# Substitutions in an antibody Fv against SurA

The target is the PpiC domain of the chaperone SurA from Hahella chejuensis.

Target sequence: VEQSKVRHILVQQNELRDEIAAKKLIEEIYGKVQAGEDFAELAKAYSDDAVSAAAGGSLDWVNPGDMVPEFDQMMRETPVGAVSKPFQSTFGWHILQVQD

Starting Fv, with heavy (HC) and light (LC) chains each numbered sequentially: VH: EVQLVQSGAEVKKPGSSVKVSCKASGGSFRNSLISWVRQAPGQGLEWMGGIIPVDRAPNYAQKFQGRVTITADESTSTAYMELSSLRSEDTAVYYCARFFSLTRHSGYSWGQGTLVTVSS VL: NFMLTQPHSVSESPGKTVTISCTRSSGSIRFNDVYWYQQRPGSAPTTVIYRNTDRASGVPDRFSGSIDSSSNSASLTISGLKTEDEADYYCQSSDSGLTYLVFGGGTKLTVL

This is the structural model for those sequences.
Amino acid sequence: VEQSKVRHILVQQNELRDEIAAKKLIEEIYGKVQAGEDFAELAKAYSDDAVSAAAGGSLDWVNPGDMVPEFDQMMRETPVGAVSKPFQSTFGWHILQVQD
Amino acid sequence: EVQLVQSGAEVKKPGSSVKVSCKASGGSFRNSLISWVRQAPGQGLEWMGGIIPVDRAPNYAQKFQGRVTITADESTSTAYMELSSLRSEDTAVYYCARFFSLTRHSGYSWGQGTLVTVSS
Amino acid sequence: NFMLTQPHSVSESPGKTVTISCTRSSGSIRFNDVYWYQQRPGSAPTTVIYRNTDRASGVPDRFSGSIDSSSNSASLTISGLKTEDEADYYCQSSDSGLTYLVFGGGTKLTVL
Repeated sequence: VEQSKVRHILVQQNELRDEIAAKKLIEEIYGKVQAGEDFAELAKAYSDDAVSAAAGGSLDWVNPGDMVPEFDQMMRETPVGAVSKPFQSTFGWHILQVQD
Repeated sequence: EVQLVQSGAEVKKPGSSVKVSCKASGGSFRNSLISWVRQAPGQGLEWMGGIIPVDRAPNYAQKFQGRVTITADESTSTAYMELSSLRSEDTAVYYCARFFSLTRHSGYSWGQGTLVTVSS
Repeated sequence: NFMLTQPHSVSESPGKTVTISCTRSSGSIRFNDVYWYQQRPGSAPTTVIYRNTDRASGVPDRFSGSIDSSSNSASLTISGLKTEDEADYYCQSSDSGLTYLVFGGGTKLTVL
């Protein structure tokens, strides 16, 4: 069973940001990545997943089934090297990149 | 399998220091949060601080600021908690606990605990 | 920082249902996940509920977690109470950045 090396950026709803604002923000971040801005620096600046944000969004090596279903599905659908479009999980809005 | 194995029990004199280790196996050590939590006899769980090894910038509970130092060594997958200027009130079981990410199917994994006894 | 308040003790007979509350003093409970830990005497804590409602692996479905935004509280509910459920139970939450974690004071569950 293959492991995948993955990084992501998570934007959550909180006291200052509602669901619509969270979606808008992850879409802006996706646009920045597509425009060539550094994914790792964007993760450090914006990601609400504090542990991975400290690592530039990295989740390191991930086994099949380690992640929540929506994330796991998007990870499988995203080609190596590519950045996914924004998608939602029970945690909020993500983009991910399969690095290996 | 994710496991946390802590160093053995210690008996210390007031005014000295103790350094407890927590060796992690399984999962990514550098991409996790290692927290230190203590429990005095008959008392509840008290968070002392934590570190994300890749970040190397620990956070400390206000009560322990100035007395606690939390570090991580990626080469050995081991986190450390050092508590200085020990008092009898510091007698407790000290636990490490590890958390990976909000998006994983997991809660915290706990070490077995390390009893530190501070007595004259 | 904030506090999490739990009752000091609860007791109930085998087969019955207990609910242990966990009230957050400031900030909304809905925005920072609540964890529940079980601790038997002489043992390390173990996770029973993570992310408000999700049962940890191996935890029976008679354990459930919930949150209530209106009272700013979380609850651990144990139905079909068994004598082996006698333990201390702690809730735990954090700030959004995981720069500080807070434990409730703990609840001693006695099964009579």

All structures and effects here come from computation rather than experiment.

## HC S28D, S32Q and R104D

HC S28 hydrogen-bonds to target D60, and HC S32 grazes target V51. HC R104 forms a salt bridge with target D66 and contacts L59 and M67. If we introduce S28D, S32Q and R104D, should we expect improvement?

No, expect a steep decline. The mutant cannot be placed reliably on the target. Both new aspartates replace partners of target aspartates, so charge repulsion is a plausible cause.

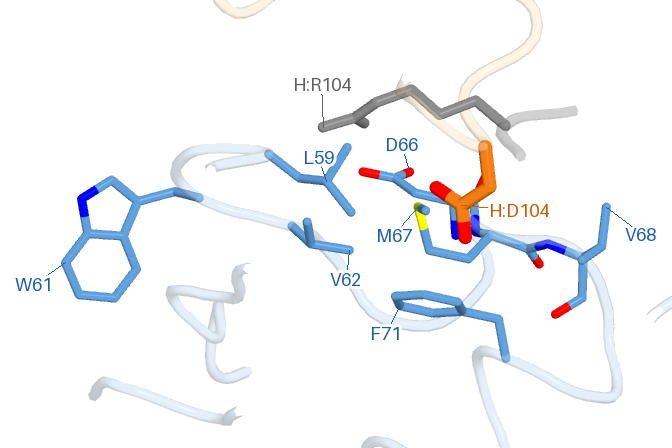
HC R104D overlaid on the starting pose near target L59, D66 and M67, with the old side chain gray, the new one orange and target residues blue. Each close-up shows one of several predicted models, with close polar atoms joined by dashes; some don't hold up in repeat predictions, and the text doesn't count them.

## LC S96K

LC S96 lightly brushes target D48. Does S96K hurt binding?

No, predicted binding is essentially unchanged, and the starting design remains the current lead. The lysine hydrogen-bonds to target Q12 while LC L98 loses contact with target A50, so gain and loss may cancel.

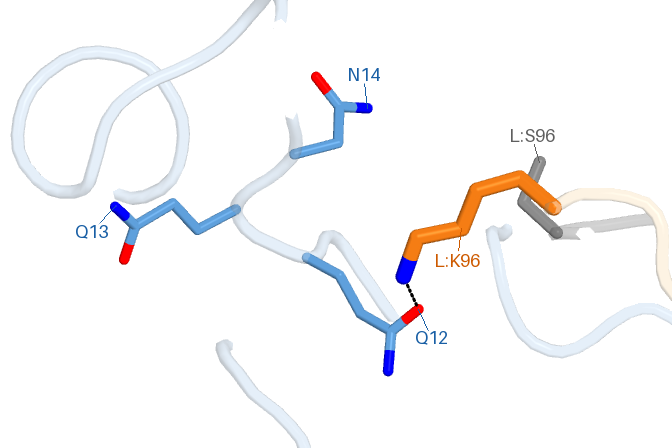
LC S96K beside target Q12, Q13 and N14.

## LC D54H

LC D54, in CDR-L2, has no lasting contact with the target. Is D54H harmful or helpful?

Helpful, the prediction says, and this mutant becomes the current lead. The histidine also lacks a partner, but CDR-H3 rearranges its contacts. HC L102 meets target H8 and takes over from HC T103 in a backbone hydrogen bond to target V68. HC R104 trades its bond to target L59 and salt bridge with D66 for a backbone bond to D66. Removing negative charge may suit this acidic site, though no direct contact explains the gain.

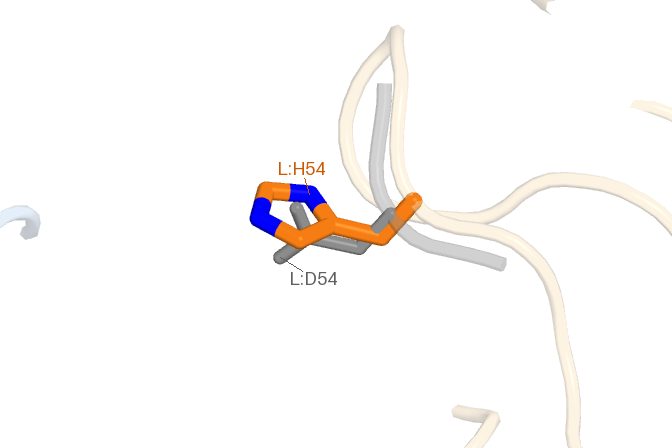
LC D54H, with no target residue near enough to draw.

## HC R30K and L102A with LC F31S

HC R30 grazes target D60. HC L102 nestles among target H8, L59, F71, F91 and H94, while LC F31 lies along target Q13, N14 and E15. Do R30K, L102A and F31S improve recognition?

No, predicted recognition worsens. The lysine has no stable partner, the alanine contacts target D49 instead of the pocket, and the serine only skims target E15. Shrinking two hydrophobic side chains probably costs packing, though their effects cannot be separated.

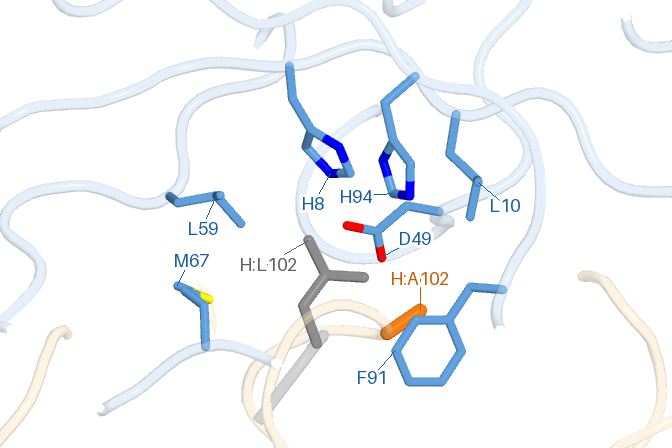
HC L102A among target H8, D49, L59, F91 and H94.

## HC H105D with LC N32Y

HC H105 now only brushes target D66, and LC N32 has no regular partner. May we ask whether H105D with N32Y is bad news for binding?

No, it is predicted to be good news, and both join the current lead. The tyrosine hydrogen-bonds to target E15, while the aspartate makes no lasting contact. Tyrosine's longer reach is a plausible explanation, but neither substitution is tested alone.

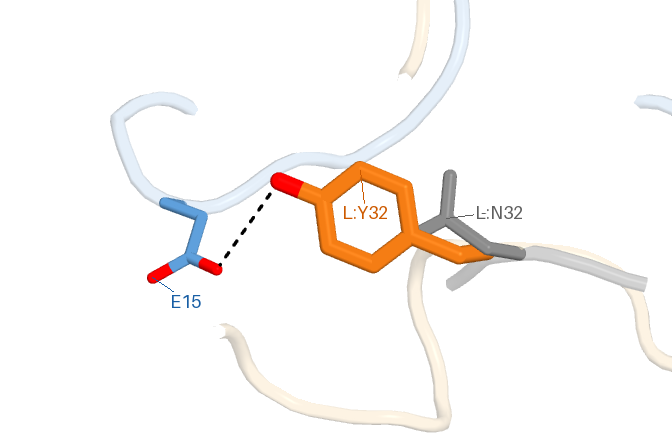
LC N32Y beside target E15.

## HC S101P

HC S101, in CDR-H3, hydrogen-bonds to target D49. Relative to the current lead, is the S101P mutant a tighter or a looser binder?

Looser, as modelled. Proline rests against target D49 and V51 but has neither a hydroxyl nor a backbone NH to donate a hydrogen bond. In this setting, the packing apparently fails to repay the lost bond.

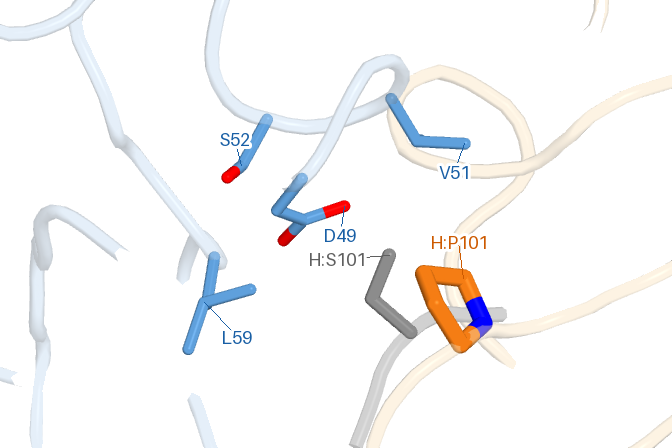
HC S101P near target D49, V51, S52 and L59.

## HC L33M, D55N and S101P

HC L33 skims target V51, HC D55 rests against target A54, and HC S101 bonds to target D49. If we introduce L33M, D55N and S101P, should we expect improvement?

No, expect a large decline. Methionine and asparagine make only glancing contacts, and proline exchanges the bond for contact with target V51. HC S28 loses its bond to target D60 and HC F99 leaves target V51, which may explain the greater damage than with proline alone.

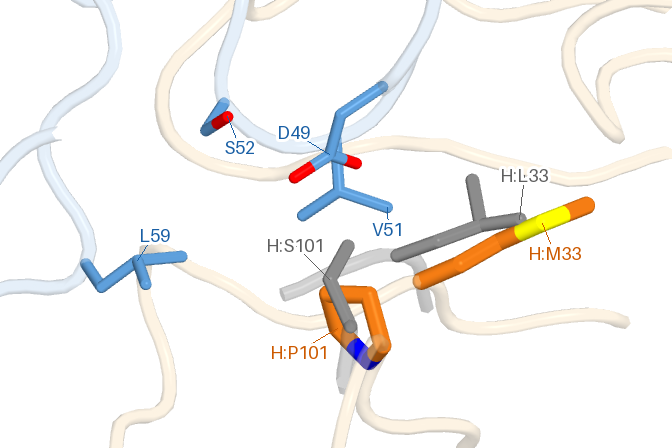
HC S101P and L33M near target D49, V51 and L59.

## HC S101P with LC D33G

HC S101 bonds to target D49, whereas LC D33 has no persistent target contact. Does pairing S101P with D33G hurt binding?

Yes, it hurts predicted binding badly. Proline again meets target V51, HC F99 loses that residue, and LC R51 loses a hydrogen bond to target T90. Since proline alone costs less, the glycine seems to add harm without engaging the target, perhaps by loosening neighboring loops.

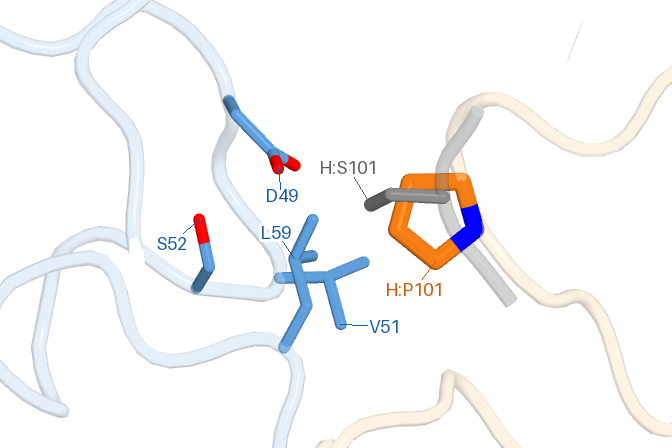
HC S101P alongside target D49, V51, S52 and L59.

## HC F100P

HC F100 sits in CDR-H3 without consistently touching the target. Is F100P harmful or helpful?

Harmful, by the prediction. Proline grazes target V51, HC F99 loses its packing there, and HC L102 shifts from target H8 and L59 toward D49. The phenylalanine may help shape the loop that positions those neighbors.

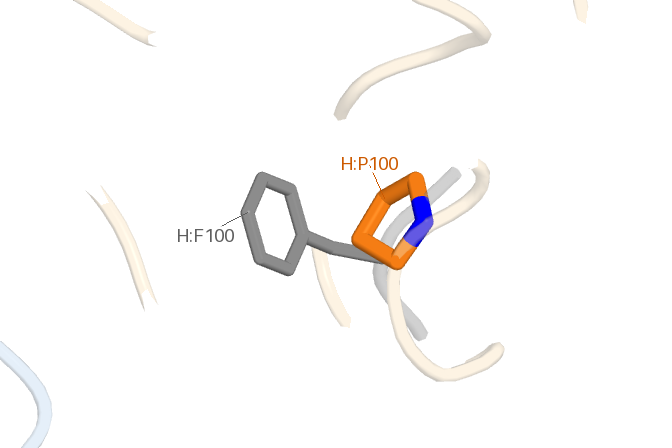
HC F100P, with no target residue within drawing range.

## HC L33M and F100P

HC L33 brushes target V51, and HC F100 has no firm target contact. Do L33M and F100P together improve recognition?

No, computed recognition worsens. Both new residues merely skim target V51. Despite added packing by HC N31, I52 and V54, HC F99 and L102 suffer the same losses as with F100P alone, suggesting that methionine cannot repair the loop.

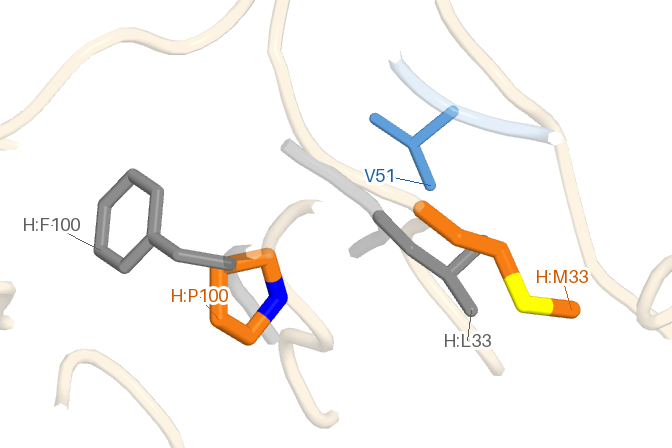
HC L33M and F100P with target V51.

## HC N31D and L33V with LC S96D

HC N31 hydrogen-bonds to the backbone of target S58. HC L33 and LC S96 graze target V51 and D48, respectively. Might N31D, L33V and S96D be bad news for binding?

Yes, very bad news is predicted. Valine settles against target V51, but HC D31 loses the backbone bond and LC D96 finds no partner. HC F99, HC L102 and LC R51 also lose contacts. Added negative charge near target D60 and D48 may be responsible.

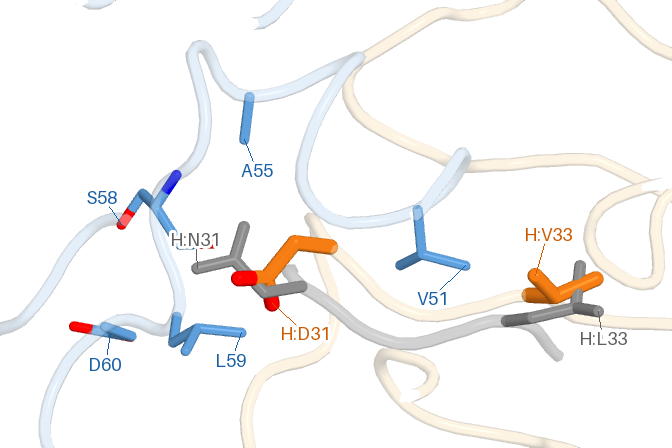
HC N31D and L33V near target V51, S58 and D60.

## HC I52F

HC I52, in CDR-H2, lightly touches target A50 and V51. Is the I52F mutant tighter or looser than the current lead?

It is expected to be looser. The ring lies against target A50, V51 and A54, but HC L102 loses target F71. Extra bulk here may keep the leucine from seating fully.

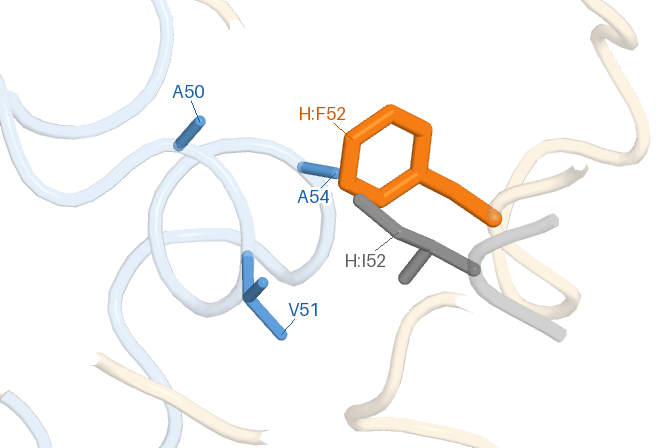
HC I52F beside target A50, V51 and A54.

## HC S101G

The current lead retains the bond between HC S101 and target D49. If we introduce S101G, should we expect improvement?

No, expect a decline. Glycine only brushes target D49 and V51. HC F99 leaves target V51, and HC L102 moves from target H8 and L59 toward D49. Glycine offers no packing in exchange for the bond and probably makes the loop more flexible.

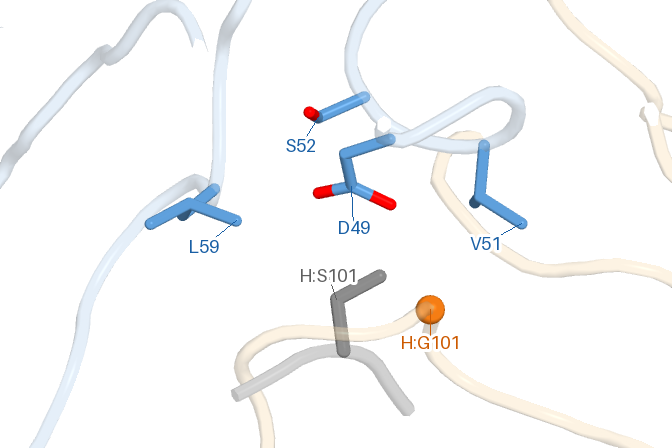
HC S101G near target D49, V51 and L59.

## HC R30N and S101Y

HC R30 skims target D60, and HC S101 bonds to target D49. Do R30N and S101Y hurt binding?

Yes, modelled binding suffers. The asparagine has no stable contact, while tyrosine presses against target L10, D49 and F91 and hydrogen-bonds to Q12. HC S28 loses its bond to target D60, and HC L102 loses target F71. The ring may crowd the leucine, though R30N could share the blame.

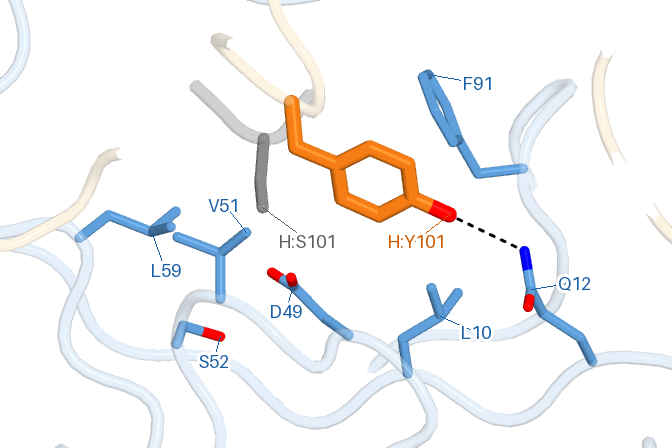
HC S101Y among target L10, Q12, D49 and F91.

## HC L33V, T103R and S106P

These positions make only light contacts: HC L33 with target V51, HC T103 with target D66 through V68, and HC S106 with target F91. Is combining L33V, T103R and S106P harmful or helpful?

Harmful, the computation suggests. Arginine forms a salt bridge with target D66 and leans on M67, valine still grazes target V51, and proline has no partner. Losses elsewhere may outweigh the bridge: HC S28 no longer bonds to target D60, and HC F99 and LC L98 release target V51 and A50.

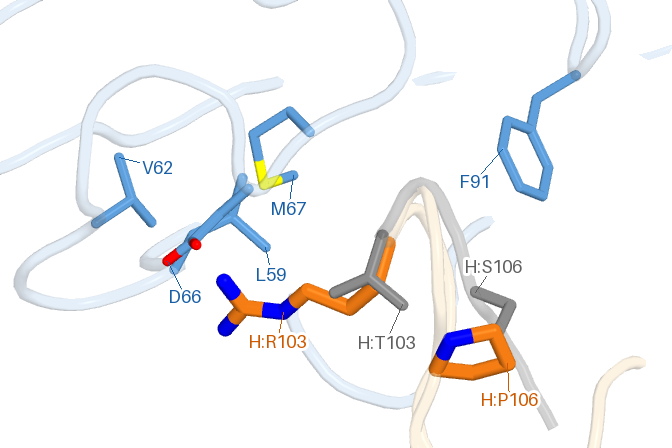
HC T103R and S106P near target D66, M67 and F91.

## HC N31I, D55N and S101P

HC N31 bonds to the backbone of target S58, HC D55 rests on target A54, and HC S101 bonds to target D49. May we ask whether N31I, D55N and S101P are bad news for binding?

No, the prediction is good news, and all three enter the current lead. Isoleucine lies against target S58 and L59, proline meets target V51 and L59, and asparagine makes only glancing contacts.

Isoleucine and proline may form a shared hydrophobic patch over target L59 that repays the lost hydrogen bonds. Proline fares poorly alone, and worse with D55N and L33M, which points toward N31I, although that substitution is never tested alone.

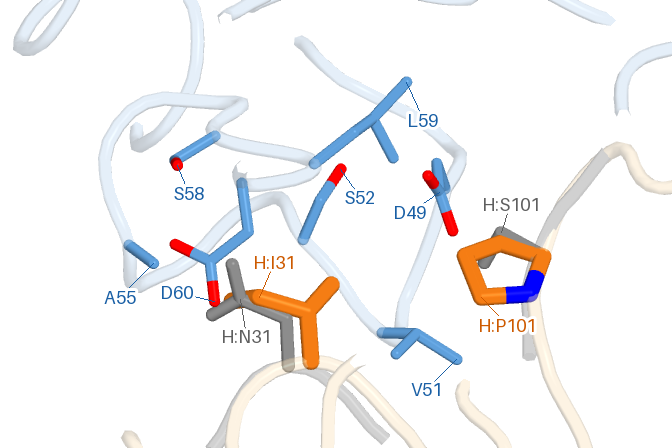
HC N31I and S101P near target V51, S58 and L59.

## HC I31H with LC S28R and R51G

HC I31 covers target S58 and L59, and the LC S28 backbone bonds to target E15. LC R51 hydrogen-bonds to target T90 and lies against F91. Do I31H, S28R and R51G improve recognition?

No, predicted recognition worsens sharply. Histidine keeps the isoleucine's contacts and adds target D60, where HC S28 loses packing. LC R28 keeps the backbone bond and leans on target E15, but glycine abandons target T90 and F91. That loss is the likeliest cause, though it is not isolated.

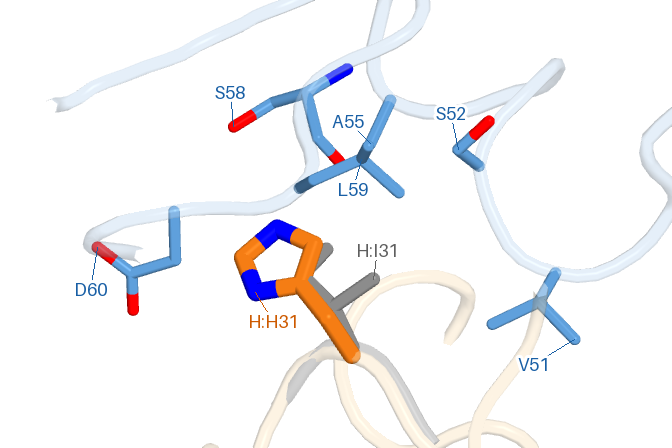
HC I31H beside target S58, L59 and D60.

## HC S32L and P101W

HC S32 grazes target V51, and HC P101 sits against target V51 and L59. Compared with the current lead, does the mutant with S32L and P101W bind more tightly or more loosely?

Far more loosely, as predicted. The new leucine finds no partner. Tryptophan contacts target L10, V51 and F91 and hydrogen-bonds to D49, but HC I31, F99 and L102 lose target S58, V51 and F71, respectively. Like tyrosine here, it seems to gain contacts at its neighbors' expense.

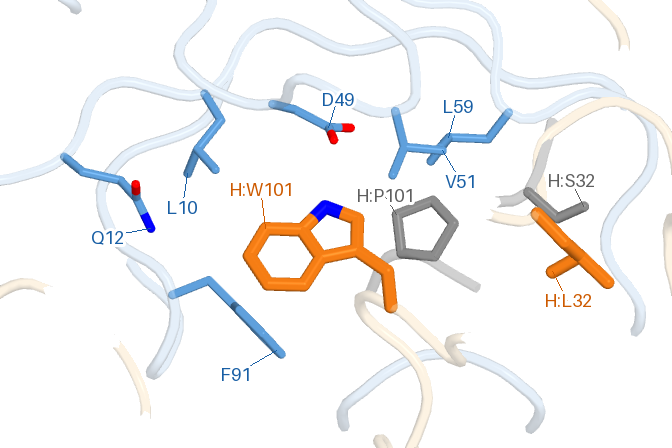
HC P101W and S32L near target L10, D49, V51 and F91.

## What the predictions favor for this target

The best design carries HC N31I, D55N, S101P and H105D with LC N32Y and D54H, and is predicted to bind far better than the start.

Its sequence is: VH: EVQLVQSGAEVKKPGSSVKVSCKASGGSFRISLISWVRQAPGQGLEWMGGIIPVNRAPNYAQKFQGRVTITADESTSTAYMELSSLRSEDTAVYYCARFFPLTRDSGYSWGQGTLVTVSS VL: NFMLTQPHSVSESPGKTVTISCTRSSGSIRFYDVYWYQQRPGSAPTTVIYRNTHRASGVPDRFSGSIDSSSNSASLTISGLKTEDEADYYCQSSDSGLTYLVFGGGTKLTVL

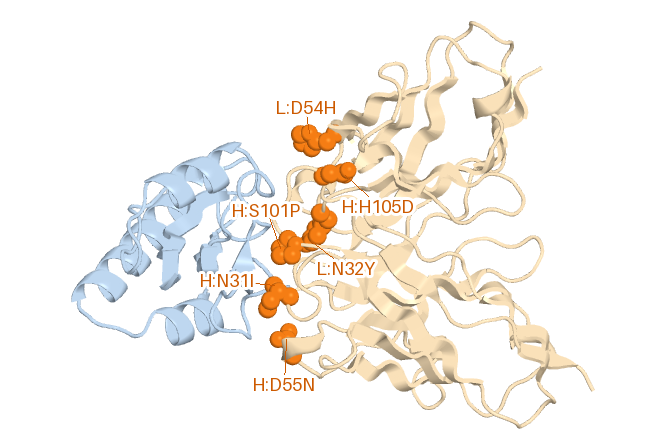
The final complex, with the target pale blue, the binder pale orange and side chains that differ from the start as orange spheres.

The predictions favor a leucine at HC 102, seated among target H8, L59, F71, F91 and H94, with the backbones of HC L102 and R104 bonded to target V68 and D66. Beside it, hydrophobic HC I31, I52, F99 and P101 cover target V51 and L59. HC 101 suits a compact residue: serine bonding to target D49, or proline when accompanied by HC I31 and N55.

Around this core, the models favor polar partners: HC S28 and R30 for target D60, LC R51 for target T90, and LC Y32 for target E15, with aromatic LC F31 alongside.

They disfavor new acids facing target aspartates, large rings at HC 52 or 101, proline at HC 100, and glycine at HC 101 or LC 33. Mutants that trim HC L102, LC F31 or LC R51 also fare poorly. Added contacts are not predicted to pay when they come with HC F99 or L102 losing its hold.